# Designing a minibinder against an Afifella antitoxin domain protein

The target is the antitoxin Xre/MbcA/ParS-like toxin-binding domain-containing protein from Afifella.

Target sequence: MKNENKALPAKVTVRDDQMDKPTMDEFLASARQLLDQYQRQPHQTPETITTLPGYHEMLEAAVECGLSGPDVELDSEFSCRSPEWIAGASAEERRKWLHSVVRAERWNSEYPMAVLEALEGGQLAALVRGMAVDAPAK

Starting binder sequence: SEVEWIKFQFYRIIRVSKEIAKGMSPEERKKLAKKGKEYMEKKFKELKKEYPLSEDLLKEVLEEMEEVANV

Here is the predicted structure of the unmutated complex.
């Protein structure tokens, strides 16, 4: 028989830093931060975009909250998605799209273009708007 | 396939570079094109060790990346 949830609280008190893992809301906050930073400094290059504080925070939060990970299916057409498609997509379709962006960015970490593409084309803003409609009501 | 994934990544570099070059000076475009070509050459040499990439692919992407300077 698996351990009941009642037994877990005693083990959880050992380390509080395990409670700081990002949630969906923390991903959205970091993505909004990056969007604001980009709006203030829109002339980004692959060399400069990694210096925006929200850049690494958003990518890390996506992985840690489970929006991106090894079990997430890739969107093979993620480079072709319009902001309109993203806004109308299901939560699962948006998750696959975001995962594909994260994976492409990690593959080309020395010359990153996937987040920059999503900022330039409006796809990241559309993602955040779509996820905010789905998430905060619940 | 992994070869198709690699091709998409190289063409993303070109496509995005052409877009961001529109807001750049001629000197910035030349620098962007130079850096992009250097990165793609480095990445191609590393990947060719593990994947059957053709030299024609490298020639094509470097030619396309050079056009970034002329946007």

All structures and effects on binding described here are computed, not measured.

## Design 1: G23K

The starting binder is the first incumbent, the best design so far. Its G23, in helix 1, only grazes target H43. Replacement with lysine is expected to leave affinity about the same, so the incumbent stays. K23 packs against H43 and forms a salt bridge with target E120, but these additions bring no clear advantage.

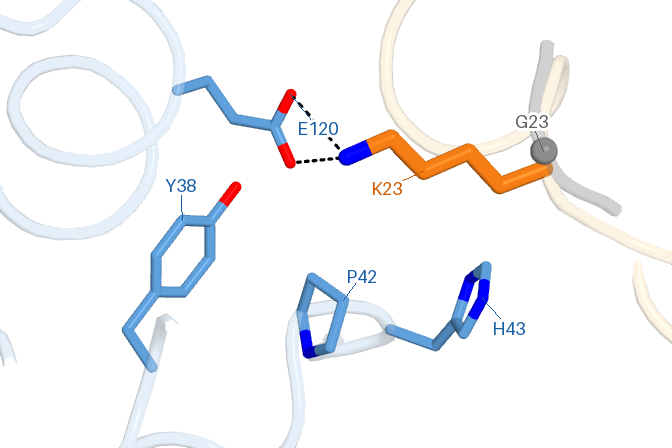
G23K with target Y38, P42, H43 and E120; in close-ups, old side chains are gray, new ones orange and target residues blue. Each close-up shows one of several predicted models, with close polar atoms joined by dashes; a bond that most other predictions lack is treated as absent in the text.

## Design 2: R15E, K31H and L47I

Binder R15 forms a salt bridge with target E117. In helix 2, K31 brushes target E47 and L47 rests against target W107. Together the replacements are expected to reduce affinity greatly, and none is kept.

H31 hydrogen-bonds to E47, but E15 and I47 have no stable partners, and binder R12 loses packing with target F78 and M113. Putting a negative charge near E117 may contribute, although its effect is not isolated.

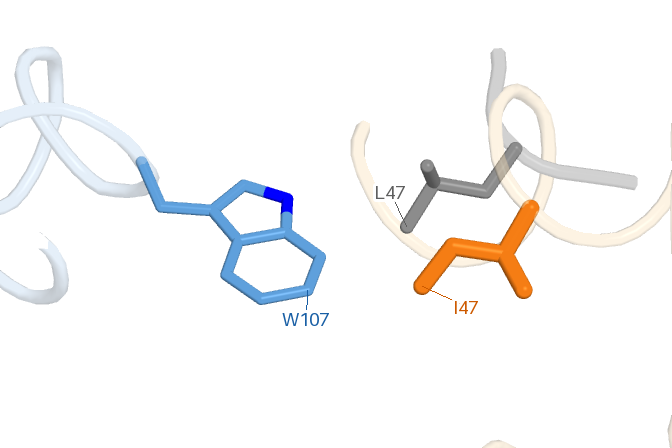
L47I beside target W107.

## Design 3: I6P, I20E and G23L

Along helix 1, I6 packs against target W107, I20 meets target L116 and E120, and G23 grazes target H43. A large reduction in affinity is expected, so the incumbent stands.

The binder shifts, and none of the new residues holds a lasting contact. Proline may disturb the helix, while glutamate is a poor chemical match for a leucine and another glutamate.

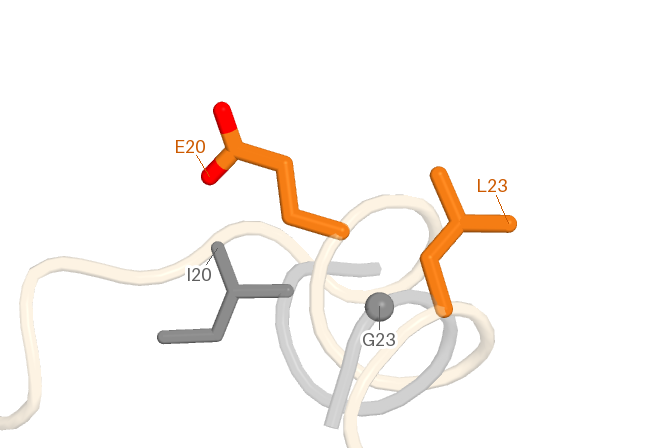
I20E and G23L, with the old binder laid onto the new pose and no target residue near enough to draw.

## Design 4: Q9A, I13V and K35I

Binder Q9 lies against target W107, I13 against target Y111 and M113, and K35 against Y111 and its salt-bridge partner, target E47. This set is expected to reduce affinity sharply and is discarded.

V13 keeps both partners, but A9 merely brushes target N108 and I35 retains only Y111. The backbone hydrogen bond from binder G36 to Y111 also disappears. Lost packing and lost charge pairing could both matter.

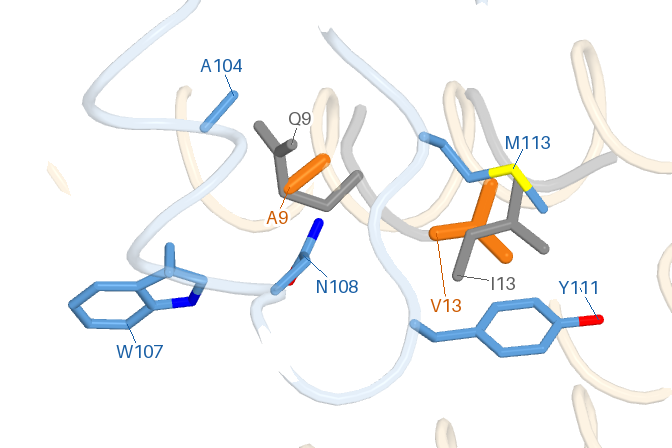
I13V and Q9A with target W107, N108, Y111 and M113.

## Design 5: Q9F, I13L and L32F

Again Q9 starts against target W107 and I13 against target Y111 and M113, while L32 in helix 2 lightly touches target P46 and Y111. The replacements are expected to reduce affinity greatly, leaving the incumbent in place. No reliable binding arrangement emerges, so crowding by the added rings is only a possibility.

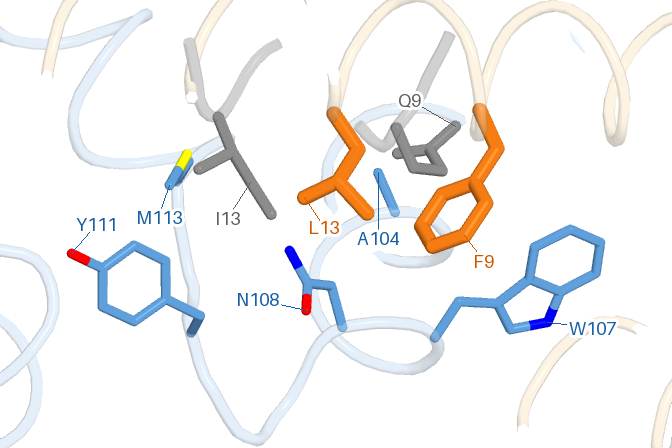
Q9F and I13L with target W107, N108, Y111 and M113.

## Design 6: G23A, L32I and Y39Q

Binder G23 and L32 make only glancing contacts. Y39, in helix 2, hydrogen-bonds to target N108 and packs against it, E110 and Y111. Little change in affinity is expected, and the incumbent remains.

A23 and I32 stay peripheral, and Q39 packs only against Y111. The G36 backbone bond is lost, while binder K43 gains packing with N108. The tyrosine thus appears dispensable in this combination.

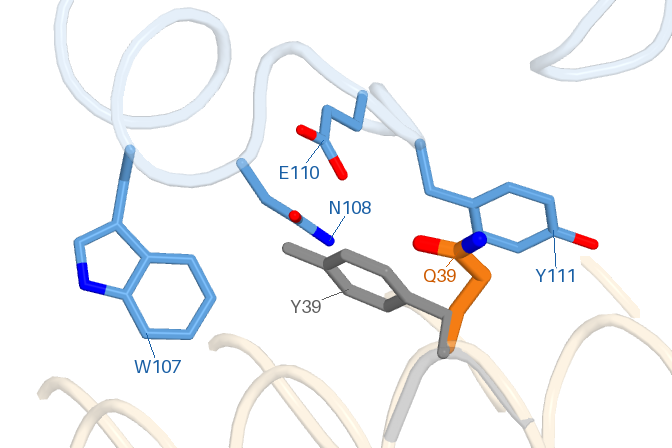
Y39Q with target W107, N108, E110 and Y111.

## Design 7: L47H

Binder L47 packs against the indole ring of target W107. Histidine here is expected to reduce affinity and is not adopted. H47 still reaches W107, so the cost may come from putting a more polar group against a largely hydrophobic surface.

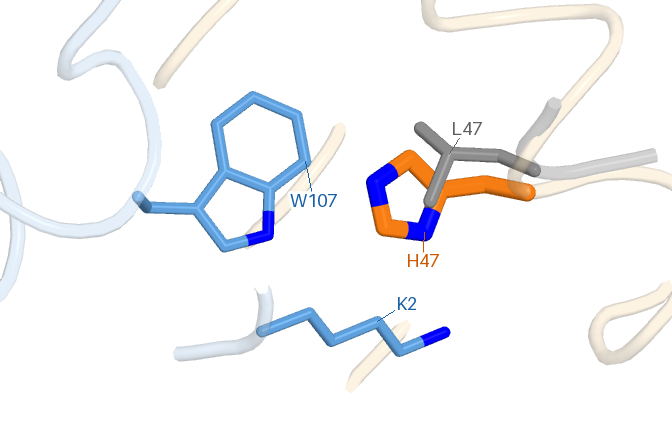
L47H with target K2 and W107.

## Design 8: V16R

Binder V16, in helix 1, sits against target M113, L116 and E117. With arginine, a steep reduction in affinity is expected, and valine stays. The prediction settles on no dependable complex. Although E117 offers an opposite charge, a long, charged side chain probably fits poorly in this partly hydrophobic space.

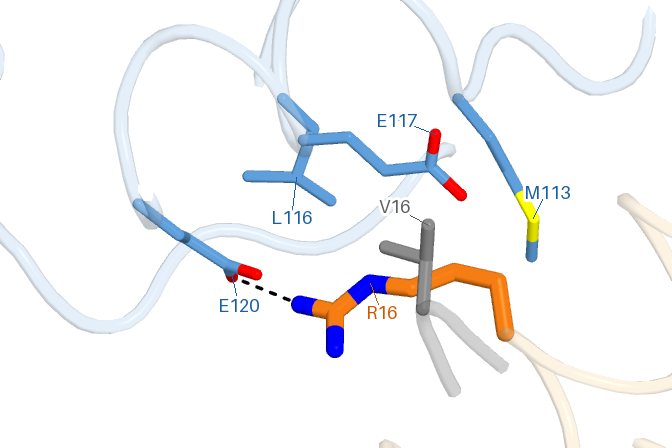
V16R with target M113, L116, E117 and E120.

## Design 9: I20V

Binder I20 packs against target L116 and E120. Shortening it to valine is expected to reduce affinity greatly, so the incumbent is retained. V20 still meets L116 but no longer packs against E120. Both side chains are hydrophobic and branched, which suggests that isoleucine's extra reach matters.

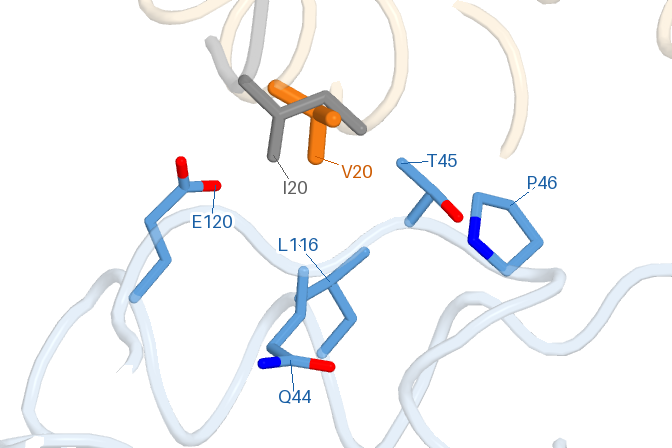
I20V with target P46, L116 and E120.

## Design 10: I13M

Binder I13 contacts target Y111 and M113. Its replacement by methionine is expected to reduce affinity and is set aside. The partners remain the same, so contacts do not explain the loss; the flexible chain may simply fit less snugly.

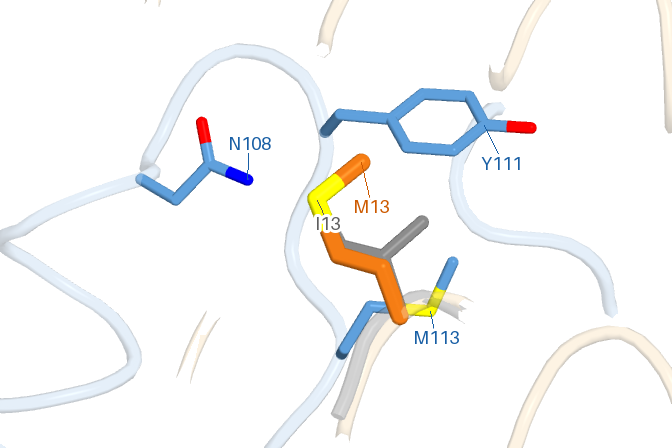
I13M with target N108, Y111 and M113.

## Design 11: G36S

Binder G36, in helix 2, hydrogen-bonds through its backbone to target Y111. Serine is expected to enhance affinity, and this design becomes the incumbent.

S36 preserves the backbone bond and adds side-chain hydrogen bonding and packing with Y111, although binder I13 no longer packs against that tyrosine. A small hydroxyl-bearing side chain seems to use space that glycine leaves empty.

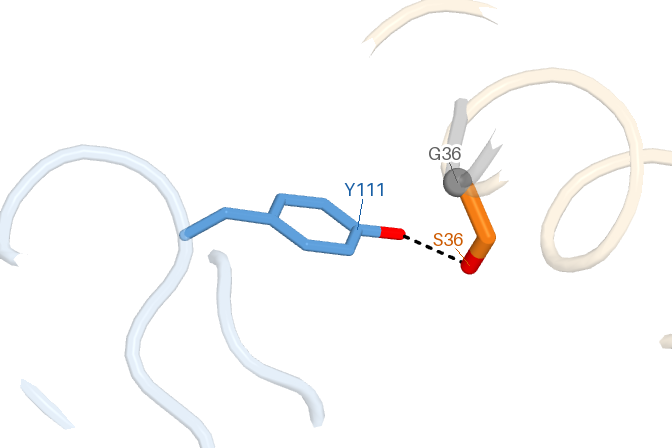
G36S beside target Y111.

## Design 12: W5F, E19M and G23K

In the incumbent, W5 packs against target R103, A104 and W107, E19 lies close to the like-charged target E120, and G23 grazes target H43. The combination is expected to enhance affinity. All three replacements join S36 in the new incumbent.

F5 keeps R103 and W107, and M19 packs against E120. K23 forms a salt bridge with E120, packs against H43, and hydrogen-bonds to target Y38 and the backbone of target P42. Relief of charge repulsion plausibly helps, perhaps allowing the lysine to contribute as it did not in design 1. No single replacement can be credited.

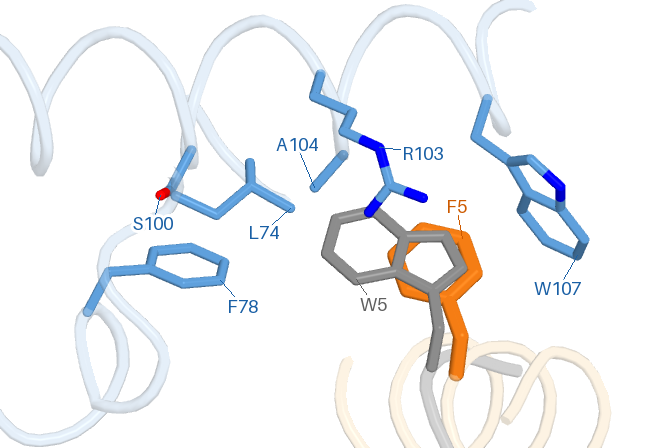
W5F with target F78, R103, A104 and W107.

## Design 13: F5V, I20Q and K23Y

Binder F5 contacts target R103 and W107, I20 contacts target L116 and E120, and K23 links target Y38, P42, H43 and E120. These replacements are expected to reduce affinity severely and are dropped.

No trustworthy pose is found. Losing an aromatic ring, a hydrophobic side chain and a positive charge may weaken both ends of the helix 1 interface.

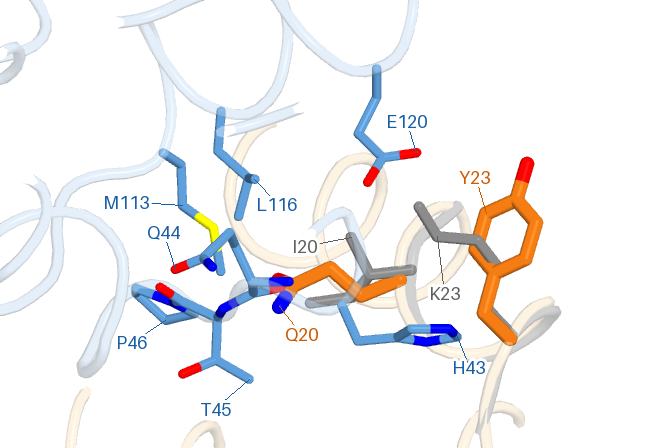
I20Q and K23Y, laid onto the earlier design's pose, with target H43, L116 and E120.

## Design 14: S17N

Binder S17, in helix 1, makes only faint contact with target M113. Asparagine is expected to reduce affinity, so serine stays. N17 touches M113 just as lightly, while the distant binder F5 loses packing with target R103. The local contacts offer no clear explanation.

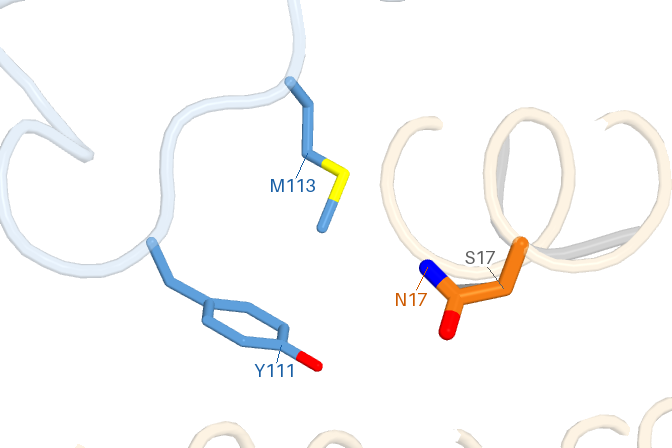
S17N with target Y111 and M113.

## Design 15: R12K, I13M and L32I

Binder R12 packs against target F78, M113, A114 and E117, hydrogen-bonds to target S79 and forms a salt bridge with E117. I13 meets M113, and L32 brushes target Y111. The expected reduction in affinity is large, and the incumbent holds.

K12 preserves the polar bonds but packs only against F78. M13 keeps M113, I32 meets target T45, and binder I20 loses target E120. Lysine may not reproduce arginine's broad packing surface, though I13M was already unfavorable alone.

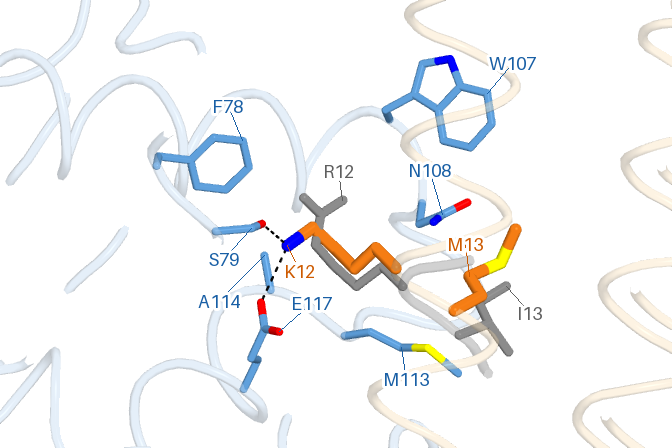
R12K and I13M with target F78, S79, M113, A114 and E117.

## Design 16: R15Y, V16I and K42S

Binder R15 and K42 form salt bridges with target E117 and E110, respectively, and V16 packs against target M113, L116 and E117. This design is expected to reduce affinity greatly and is not carried forward.

Y15 only skims E117, S42 has no lasting contact, and I16 loses L116. Binder F5, I6 and R12 also lose interactions. Missing salt bridges and altered packing may share responsibility.

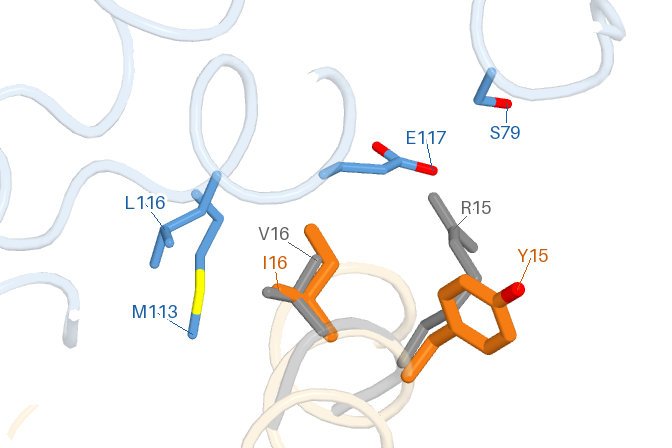
V16I and R15Y with target S79, M113, L116 and E117.

## The final design

Design 12 is the best overall. It carries W5F, E19M, G23K and G36S, has a confidently predicted interface, and is expected to enhance affinity relative to the starting binder.

Final binder sequence: SEVEFIKFQFYRIIRVSKMIAKKMSPEERKKLAKKSKEYMEKKFKELKKEYPLSEDLLKEVLEEMEEVANV

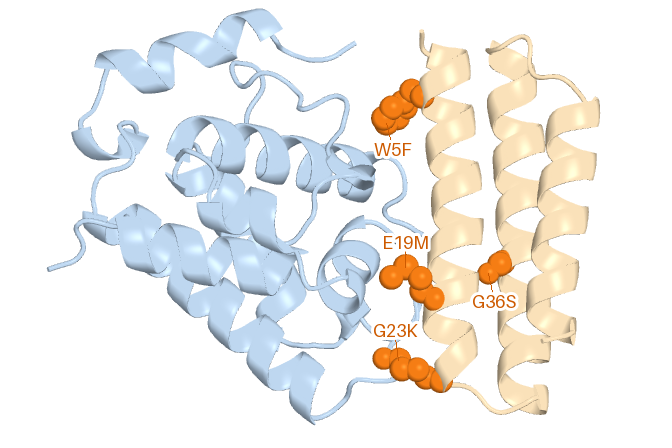
The final complex, with the target pale blue, the binder pale orange and side chains that differ from the start as orange spheres.

## What this target wants from a binder

The predictions favor closely fitted hydrophobic residues along helix 1: I13 against target M113, compact V16 against target M113, L116 and E117, and I20 reaching target L116 and E120. Target W107 is covered by binder F5, I6, Q9, K43 and L47, with leucine preferred over histidine at 47. At binder position 36, a small serine that hydrogen-bonds to target Y111 is favored over glycine.

The best design also answers the target's glutamates with positive charge: binder R12 and R15 with E117, K23 with E120, K35 with E47, and K42 with E110. Neutral M19 replaces an acid near E120. Support for these choices comes from combined replacements, and K23 alone makes no clear difference.

The predictions argue against arginine at binder position 16, a shorter side chain at 20, methionine at 13 and asparagine at 17. Combinations that put proline in helix 1 or acids near target E117 and E120 also fare poorly. Even conservative replacements can be costly here, so shape deserves as much attention as chemical class.